# Fitting a minibinder to a ParB N-terminal domain-containing protein

A protein surface that mixes hydrophobic, polar and charged groups poses an awkward chemical problem. Covering its nonpolar side chains is favorable, but doing so can also strip water from their polar neighbors, which then need new partners. The site studied here, on a ParB N-terminal domain-containing protein from Enterobacteriaceae, presented such a mixture across strands, loops and helices.

The target sequence, possibly one domain of the full protein: MNVEQIRPRISKNLKNLFLDPNNYRFVDNDQHKPVSEKDMLDPTIQRRTRFFIEGNRQENIKDLIASFKSNGYLDVDVIQVKDLGDNNYLVLEGNRRVTALKALQEAYEKGFDIGKLDPSIFRSIIIKMLKNI

The starting minibinder, 94 residues long: MKYTPDVIRQGGALLIVVFDEEEDDGSTDVGFINVKPIGENLYRLSYYSEYEQLPDKIVTFDEIFEALMEYKDRLKITEEQIKELVKKIKEKFQ

A model of the two together, with the target as the first chain:
């Protein structure tokens, strides 16, 4: 059996993907306290993490939102995750894309047009498991 | 049947996915199939799962149904569902 037959690319529901509050791009060196794995699912921590990623009025993800509405989901760089157990996954790479998808899912649930993005994507995000992180 | 297939746009390609409607999150361990146009009336089908990746198939559009039938048992879907998938593939490539 060659290594390529054991590639951990799987499909998960967006609700099981959690943004990484310890991503180096969001760290404030003066006041940041690392969030433990047990706390990463905390809704308050997730909302704060999402706010940092989105920026004011979603300015930091507007390009992705527009792109997904115009072209559908683009999976050039597979989202990379860490298994947190209980069918919960921490997003290590792709936090901006996951944030844009969460925003688009909310818009879709409110009845807004999401363009060429197929709603089934929210149940079928292709991820790659990173072993030994 | 509790397994429901669908077709999702992914750039210039399509992804065939399968949901388990009995699961709260719809997840399955069956695979998925990338359908990529690679020329005039020529498509590359790539099957992946967490357990294996099968050799790609290079087919014309008219051959897609029979090619997908070779994956039927892996995807745990019916022949009728494969006919509907081919219809969706045609519609989304228009």
């Amino acid at each position: 059996m060659n290594v390529e037959q054991i590639r951990p690319r799987i499909s998960k529901n967006l609700k099981n993907l959690f943004l990484d509050p310890n991503n180096y791009r969001f760290v404030d060196n003066d006041q940041h306290k690392p969030v433990s794995e047990k706390d990463m699912l905390d809704p308050t921590i997730q909302r704060r993490t999402r706010f940092f990623i989105e920026g004011n009025r979603q300015e930091n993800i507007k390009d992705l939102i527009a792109s997904f509405k115009s072209n559908g989901y683009l999976d050039v760089d597979v989202i990379q995750v860490k298994d947190l157990g209980d069918n919960n996954y921490l997003v290590l790479e792709g936090n901006r894309r996951v944030t844009a998808l969460k925003a688009l899912q909310e818009a879709y649930e409110k009845g807004f047009d999401i363009g060429k993005l197929d709603p089934s994507i929210f149940r079928s995000i292709i991820i790659k498991m990173l072993k030994n992180i | 049947m509790k397994y429901t297939p669908d077709v999702i746009r992914q750039g210039g390609a399509l992804l065939i996915v399968v949901f388990d409607e009995e699961e709260d999150d719809g997840s399955t361990d069956v695979g998925f199939i990338n359908v990529k146009p690679i020329g005039e009336n020529l498509y590359r089908l790539s099957y992946y799962s967490e357990y294996e990746q099968l050799p790609d198939k290079i087919v014309t559009f008219d051959e897609i149904f029979e090619a997908l039938m070779e994956y039927k048992d892996r995807l745990k879907i019916t022949e009728e569902q494969i006919k509907e998938l081919v219809k969706k593939i045609k519609e989304k490539f228009q």

A script chose the mutations, and each mutant was made from the running best and compared with it. None of these binders was made or tested, so all structures and binding effects are computed predictions.

## Phe19 to His

Changing Phe19 to His gave a large loss in predicted affinity. Phe19, on the binder's second strand, had rested against the target's Ser120, Arg123 and Ser124. The mutant could not be placed reliably on the target. Even polar residues offer carbon surfaces for packing, and the smaller, more polar histidine ring may have covered these poorly.

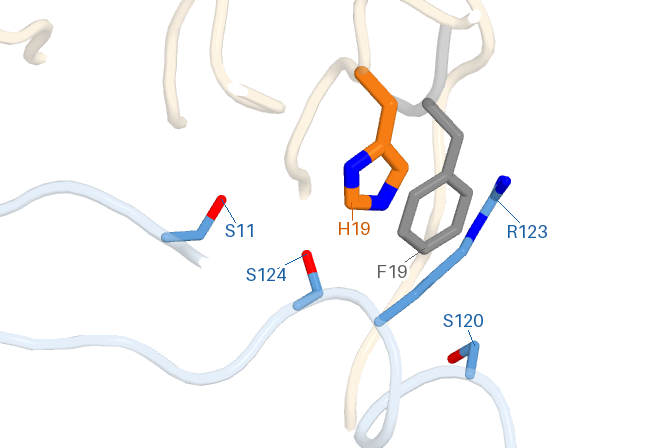
Phe19 to His near target Ser11, Ser120, Arg123 and Ser124, with the old side chain gray, the new one orange and target residues blue. Dashes in these pictures mark polar contacts in a single prediction; the text counts only contacts that most of the models share.

## Gly11 to Met

The Gly11 to Met mutant was expected to bind far more weakly than the running best. This loop glycine had formed a backbone-to-backbone hydrogen bond with target Tyr73. No dependable binding geometry emerged with methionine, whose long, nonpolar side chain perhaps did not fit where the chains came so close.

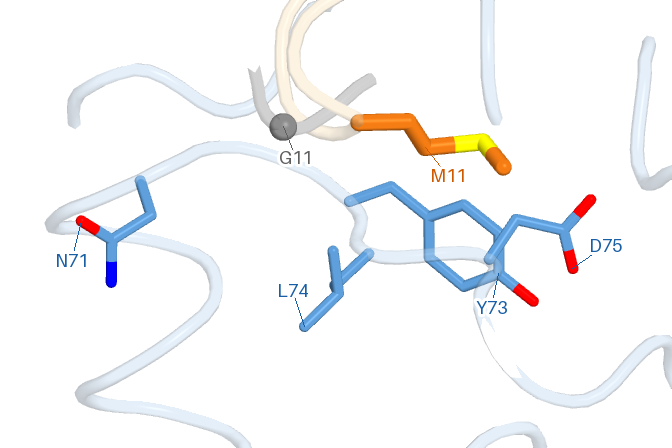
Gly11 to Met, overlaid on the earlier design's pose, with target Asn71, Tyr73, Leu74 and Asp75.

## Glu52 to Gln

Mutating Glu52 to Gln was predicted to make the binder much less potent at binding. Glu52, on the fifth strand, had no persistent contact with the target, yet replacing its acid with a neutral amide left the complex uncertain. The contacts did not explain this result.

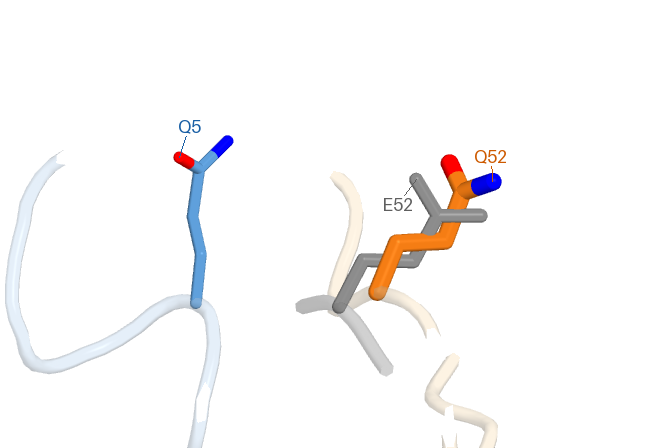
Glu52 to Gln, overlaid on the earlier design's pose, with target Gln5.

## Asp25 to Leu

For Asp25 to Leu, computed binding was far weaker. In a binder loop, Asp25 had lain against target Asn13, shared a backbone hydrogen bond with it, and hydrogen-bonded to target Asn87. Leucine has a similar branched shape but no polar side-chain atoms, which may be why no convincing complex was found.

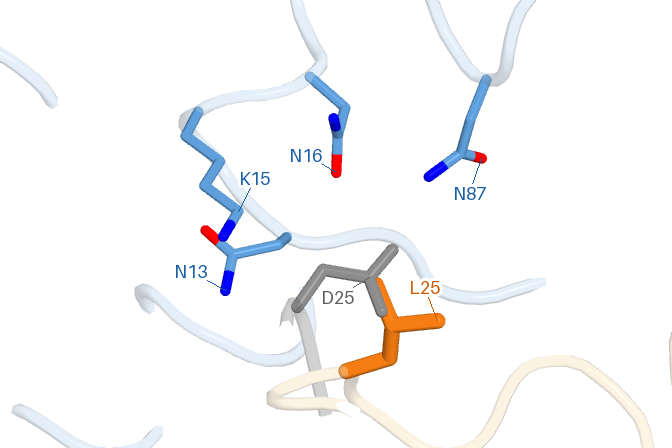
Asp25 to Leu beside target Asn13, Lys15, Asn16 and Asn87.

## Asp25 to Tyr

Asp25 to Tyr brought a steep drop in predicted affinity. The ring packed against target Lys12 and Asn13 but made none of the aspartate's hydrogen bonds. Binder Asp24 switched its backbone hydrogen bond from target Lys15 to Asn13, binder Asp24 and Gly26 both engaged target Arg123, and binder Ile8 lost touch with target Asp118. Together with the leucine result, this suggested that the loop needed a small polar residue, and that new contacts nearby were no substitute.

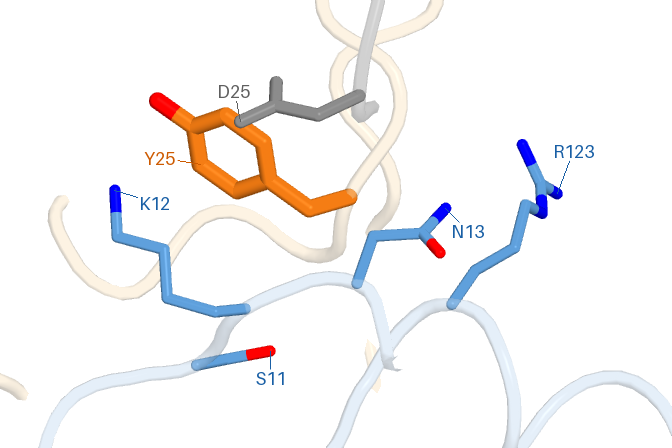
Asp25 to Tyr, with the old binder overlaid on the new pose, near target Ser11, Lys12, Asn13 and Arg123.

## Asp6 to Asn

The Asp6 to Asn mutant was expected to show much weaker binding than the running best. Asp6, on the first strand, had touched and hydrogen-bonded to target Ser120, whereas the mutant's placement was unresolved. A charged carboxylate generally accepts hydrogen bonds more strongly than an amide, so matching the shape may not have been enough.

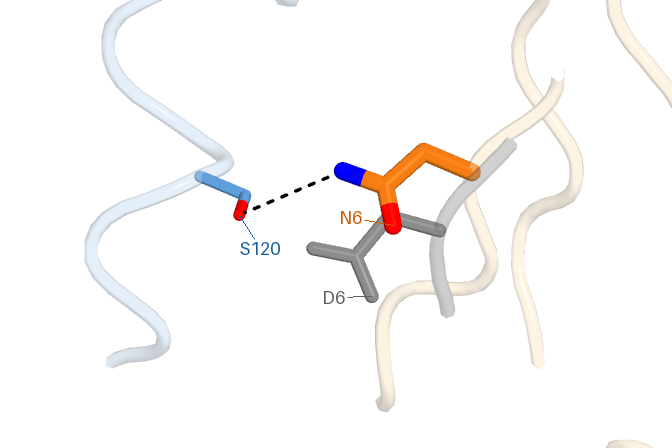
Asp6 to Asn beside target Ser120.

## Arg9 to Tyr

Changing binder Arg9 to Tyr sharply reduced modelled binding potency. This first-strand arginine had held target Asp118 through a salt bridge and a backbone hydrogen bond. Tyrosine offers an acid no positive charge, a plausible reason why the mutant found no well-defined position on the target.

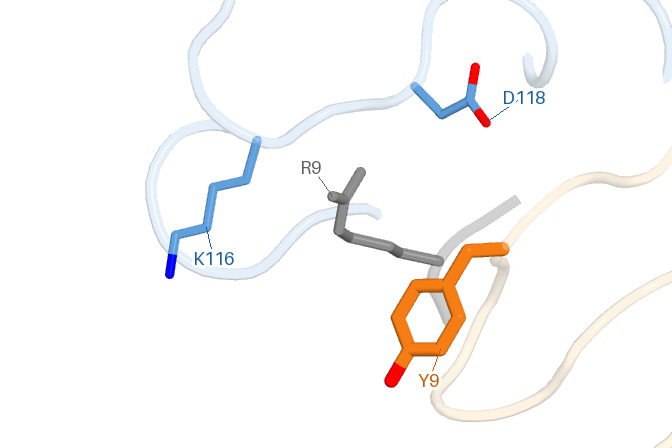
Binder Arg9 to Tyr beside target Lys116 and Asp118.

## Glu52 to Tyr

Computation gave far weaker binding for Glu52 to Tyr. As with glutamine, no trustworthy complex emerged, although the glutamate had no regular partner on the target. Both mutations removed a negative charge, so an effect on the fold or on longer-range electrostatics was possible, but the contacts offered no explanation.

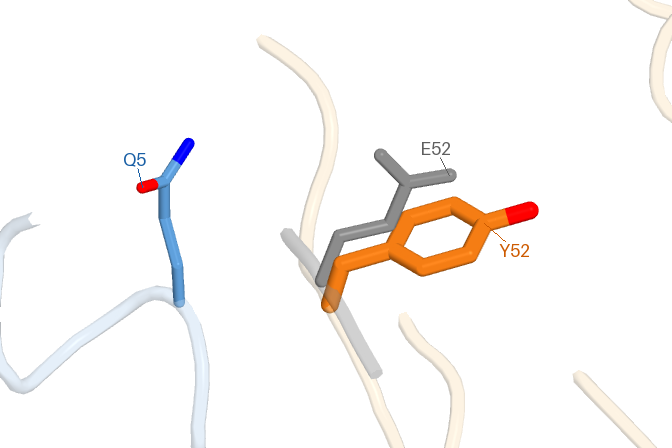
Glu52 to Tyr, overlaid on the earlier design's pose, with target Gln5.

## Phe19 to Trp

Phe19 to Trp led to a large loss of predicted affinity. Tryptophan still lay against target Ser120 and Arg123 and now hydrogen-bonded to Ser124, while binder Asp25 gained contact with target Lys15. However, binder Arg9 lost its salt bridge and backbone hydrogen bond to target Asp118. The larger ring may have shifted the binder enough to break that pairing.

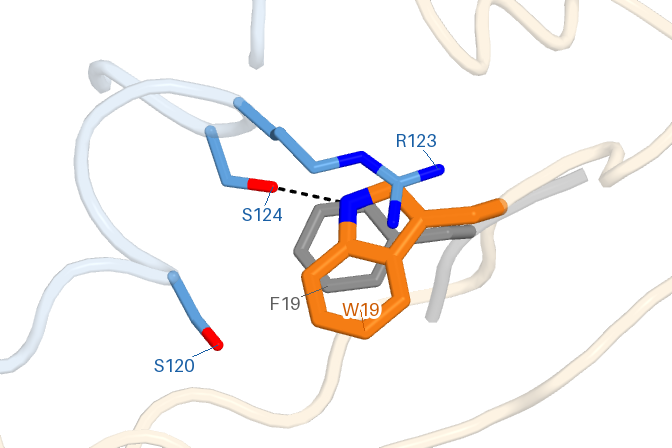
Phe19 to Trp beside target Ser120, Arg123 and Ser124.

## Glu50 to Arg

The Glu50 to Arg mutant was predicted to bind far less tightly than the running best. This loop position kept its packing against target Ile10 and gained a hydrogen bond to target Tyr89, but now put a positive charge near target Lys12. Repulsion probably contributed, as may losses elsewhere: binder Arg9 gave up its salt bridge, and target Ser120 lost its hydrogen bond with binder Asp6 and its packing with binder Phe19.

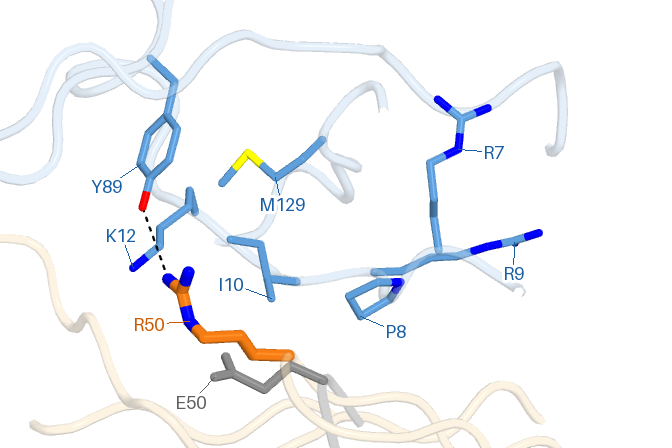
Glu50 to Arg among target residues including Arg9, Ile10, Lys12 and Tyr89.

## Arg9 to His

In the model, changing Arg9 to His left the binder much less potent at binding. Histidine preserved the backbone hydrogen bond to target Asp118 but, being shorter and mostly neutral, made no salt bridge. The binder also lost the Asp6 hydrogen bond and Phe19 packing at target Ser120, and traded Asp24's backbone bond to target Lys15 for packing by Asp25. Both replacements of Arg9 thus pointed to a need for its charge and reach.

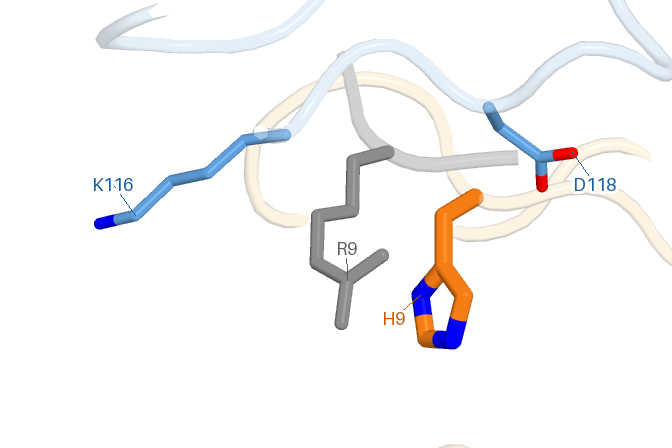
Binder Arg9 to His beside target Lys116 and Asp118.

## Phe32 to Trp

For Phe32 to Trp, computed binding was tighter. From the third strand, Phe32 had packed against the target's Arg9, Ile10 and Ile126. Tryptophan kept these partners and also reached target Ser11, so its broader ring probably covered the target's strands more fully. This mutant became the running best, and Trp32 was carried forward.

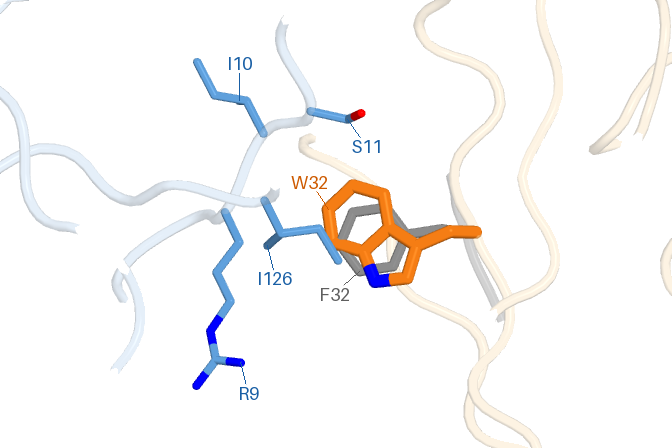
Phe32 to Trp beside target Arg9, Ile10, Ser11 and Ile126.

## Glu21 to Thr

Glu21 to Thr caused a large fall in predicted affinity relative to the Trp32 design. Glu21 had extended from a loop to form a salt bridge with target Arg123. Short, neutral threonine cannot make that ion pair, which may explain why the mutant had no clear binding mode.

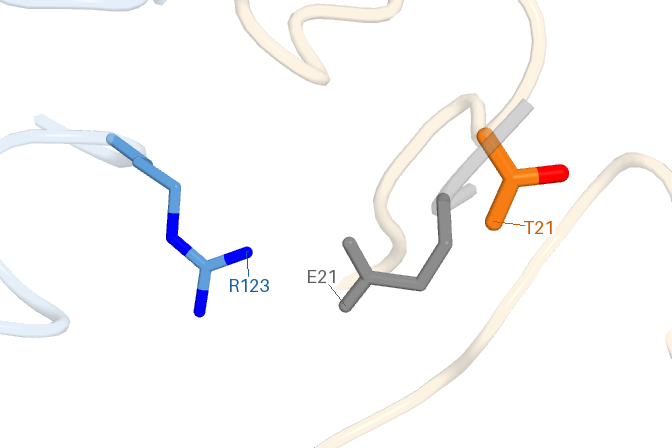
Glu21 to Thr beside target Arg123.

## Phe19 to Glu

The Phe19 to Glu mutant was expected to bind much more weakly than the running best. It lacked the ring that had covered target Ser120, Arg123 and Ser124, and its position was uncertain despite the chance of pairing with the arginine. Taken with histidine and tryptophan, this implied a preference for a nonpolar ring of phenylalanine's size.

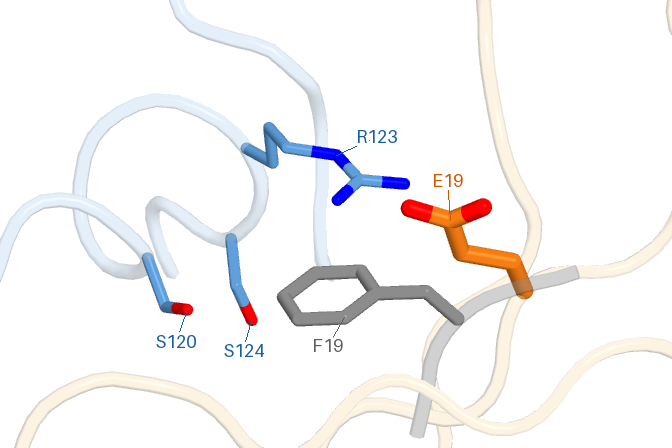
Phe19 to Glu, overlaid on the earlier design's pose, with target Ser120, Arg123 and Ser124.

## Leu15 to Ile

Leu15 to Ile was predicted to render the binder far less potent at binding. Leu15, on the second strand, had made hydrophobic contact with target Ile126, while the mutant yielded no reliable complex. Isoleucine is the same size but branches closer to the backbone, so the packing probably depended on shape as well as hydrophobicity.

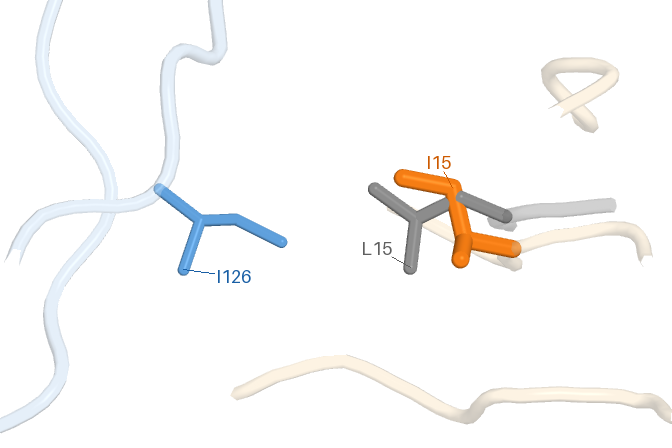
Leu15 to Ile beside target Ile126.

## Gln10 to Glu

Much weaker binding was computed for Gln10 to Glu. Gln10, on the first strand, had only grazed target Tyr73, too slight a contact to explain why the mutant could not be positioned with confidence. One possibility was repulsion between the new carboxylate and nearby target Asp75.

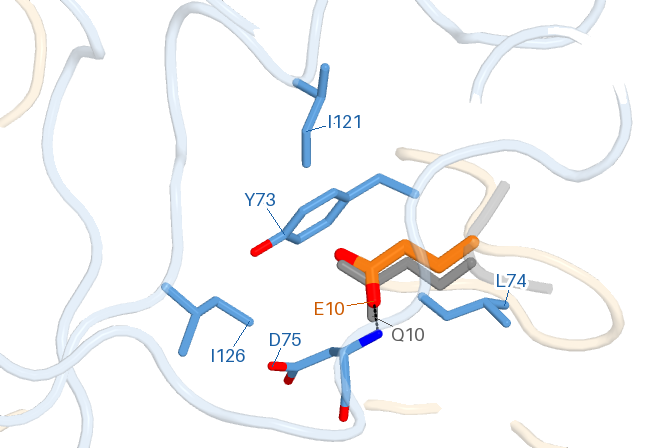
Gln10 to Glu with target Tyr73, Leu74, Asp75, Ile121 and Ile126.

## Glu21 to Gln

Glu21 to Gln produced a large loss in predicted affinity. Glutamine kept the length of glutamate but not the charge needed for the salt bridge to target Arg123, and the complex was poorly defined. This sharpened the lesson from threonine, since loss of charge alone appeared sufficient to do the damage.

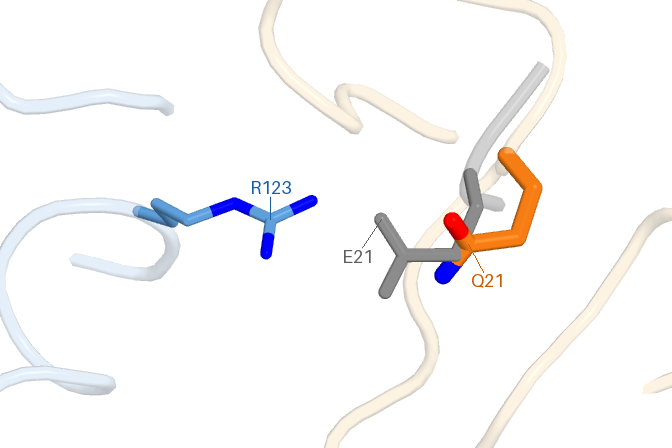
Glu21 to Gln beside target Arg123.

## Gly11 to Ser

The Gly11 to Ser mutant was expected to bind more strongly than the running best. In the Trp32 design, the backbone of Gly11 had bonded to that of target Asn71. With serine, the backbone paired with target Tyr73, as in the starting design, and the residue hydrogen-bonded to both the backbone and side chain of target Asp75. Binder Gln10 also settled against Tyr73. Unlike methionine, serine was apparently small enough to fit and polar enough to satisfy its neighbors. The mutation was kept.

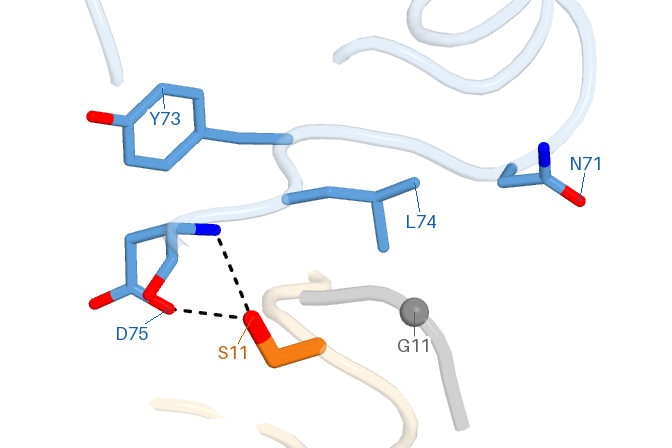
Binder Gly11 to Ser beside target Asn71, Tyr73, Leu74 and Asp75.

## The final design

The best design overall combined Phe32 to Trp with Gly11 to Ser, and its predicted binding was far better than that of the starting design.

Its sequence: MKYTPDVIRQSGALLIVVFDEEEDDGSTDVGWINVKPIGENLYRLSYYSEYEQLPDKIVTFDEIFEALMEYKDRLKITEEQIKELVKKIKEKFQ

In its confidently modelled interface, binder Gln10 also packed against and hydrogen-bonded to target Asp75, and binder Arg9 made a hydrogen bond to the backbone of target Lys116.

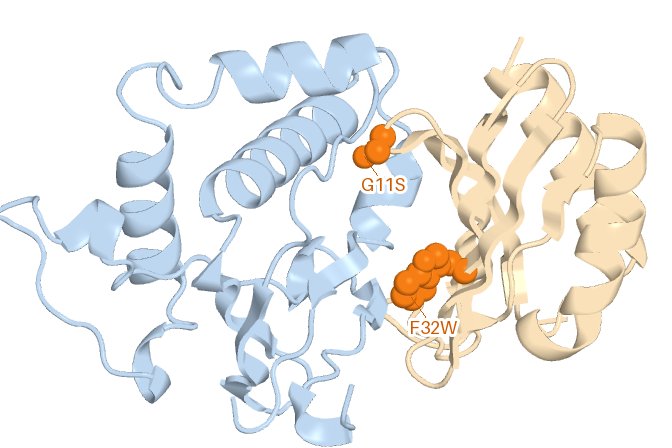
The whole final complex, with the target pale blue, the binder pale orange, and the side chains from Gly11 to Ser and Phe32 to Trp as orange spheres.

## What this target wants from a binder

The predictions favored closely fitted nonpolar side chains on the binder's strands: tryptophan at 32 over the target's strands, leucine at 15 against target Ile126, and phenylalanine at 19 across target Ser120, Arg123 and Ser124. Binder Ile8 and Val17 added packing but were never varied.

Around this core, they favored specific polar partners: arginine at 9 for target Asp118, glutamate at 21 for target Arg123, aspartate at 6 for target Ser120, aspartate at 25 for target Asn13 and Asn87, and a small hydroxyl side chain at 11 for target Asp75. Binder Asp24 and Lys92, also never varied, formed salt bridges with target Lys15 and Asp118, respectively.

The predictions argued against removing the charges at binder positions 6, 9, 21 and 25, reshaping the side chains at 15 and 19, or placing a long nonpolar residue at 11. They also disfavored a negative charge at 10, a positive charge at 50 and, for unclear reasons, replacement of Glu52. Seemingly conservative swaps were no guarantee of safety, and the predicted gains came where a side chain added contacts while preserving the kind of interaction its position already made.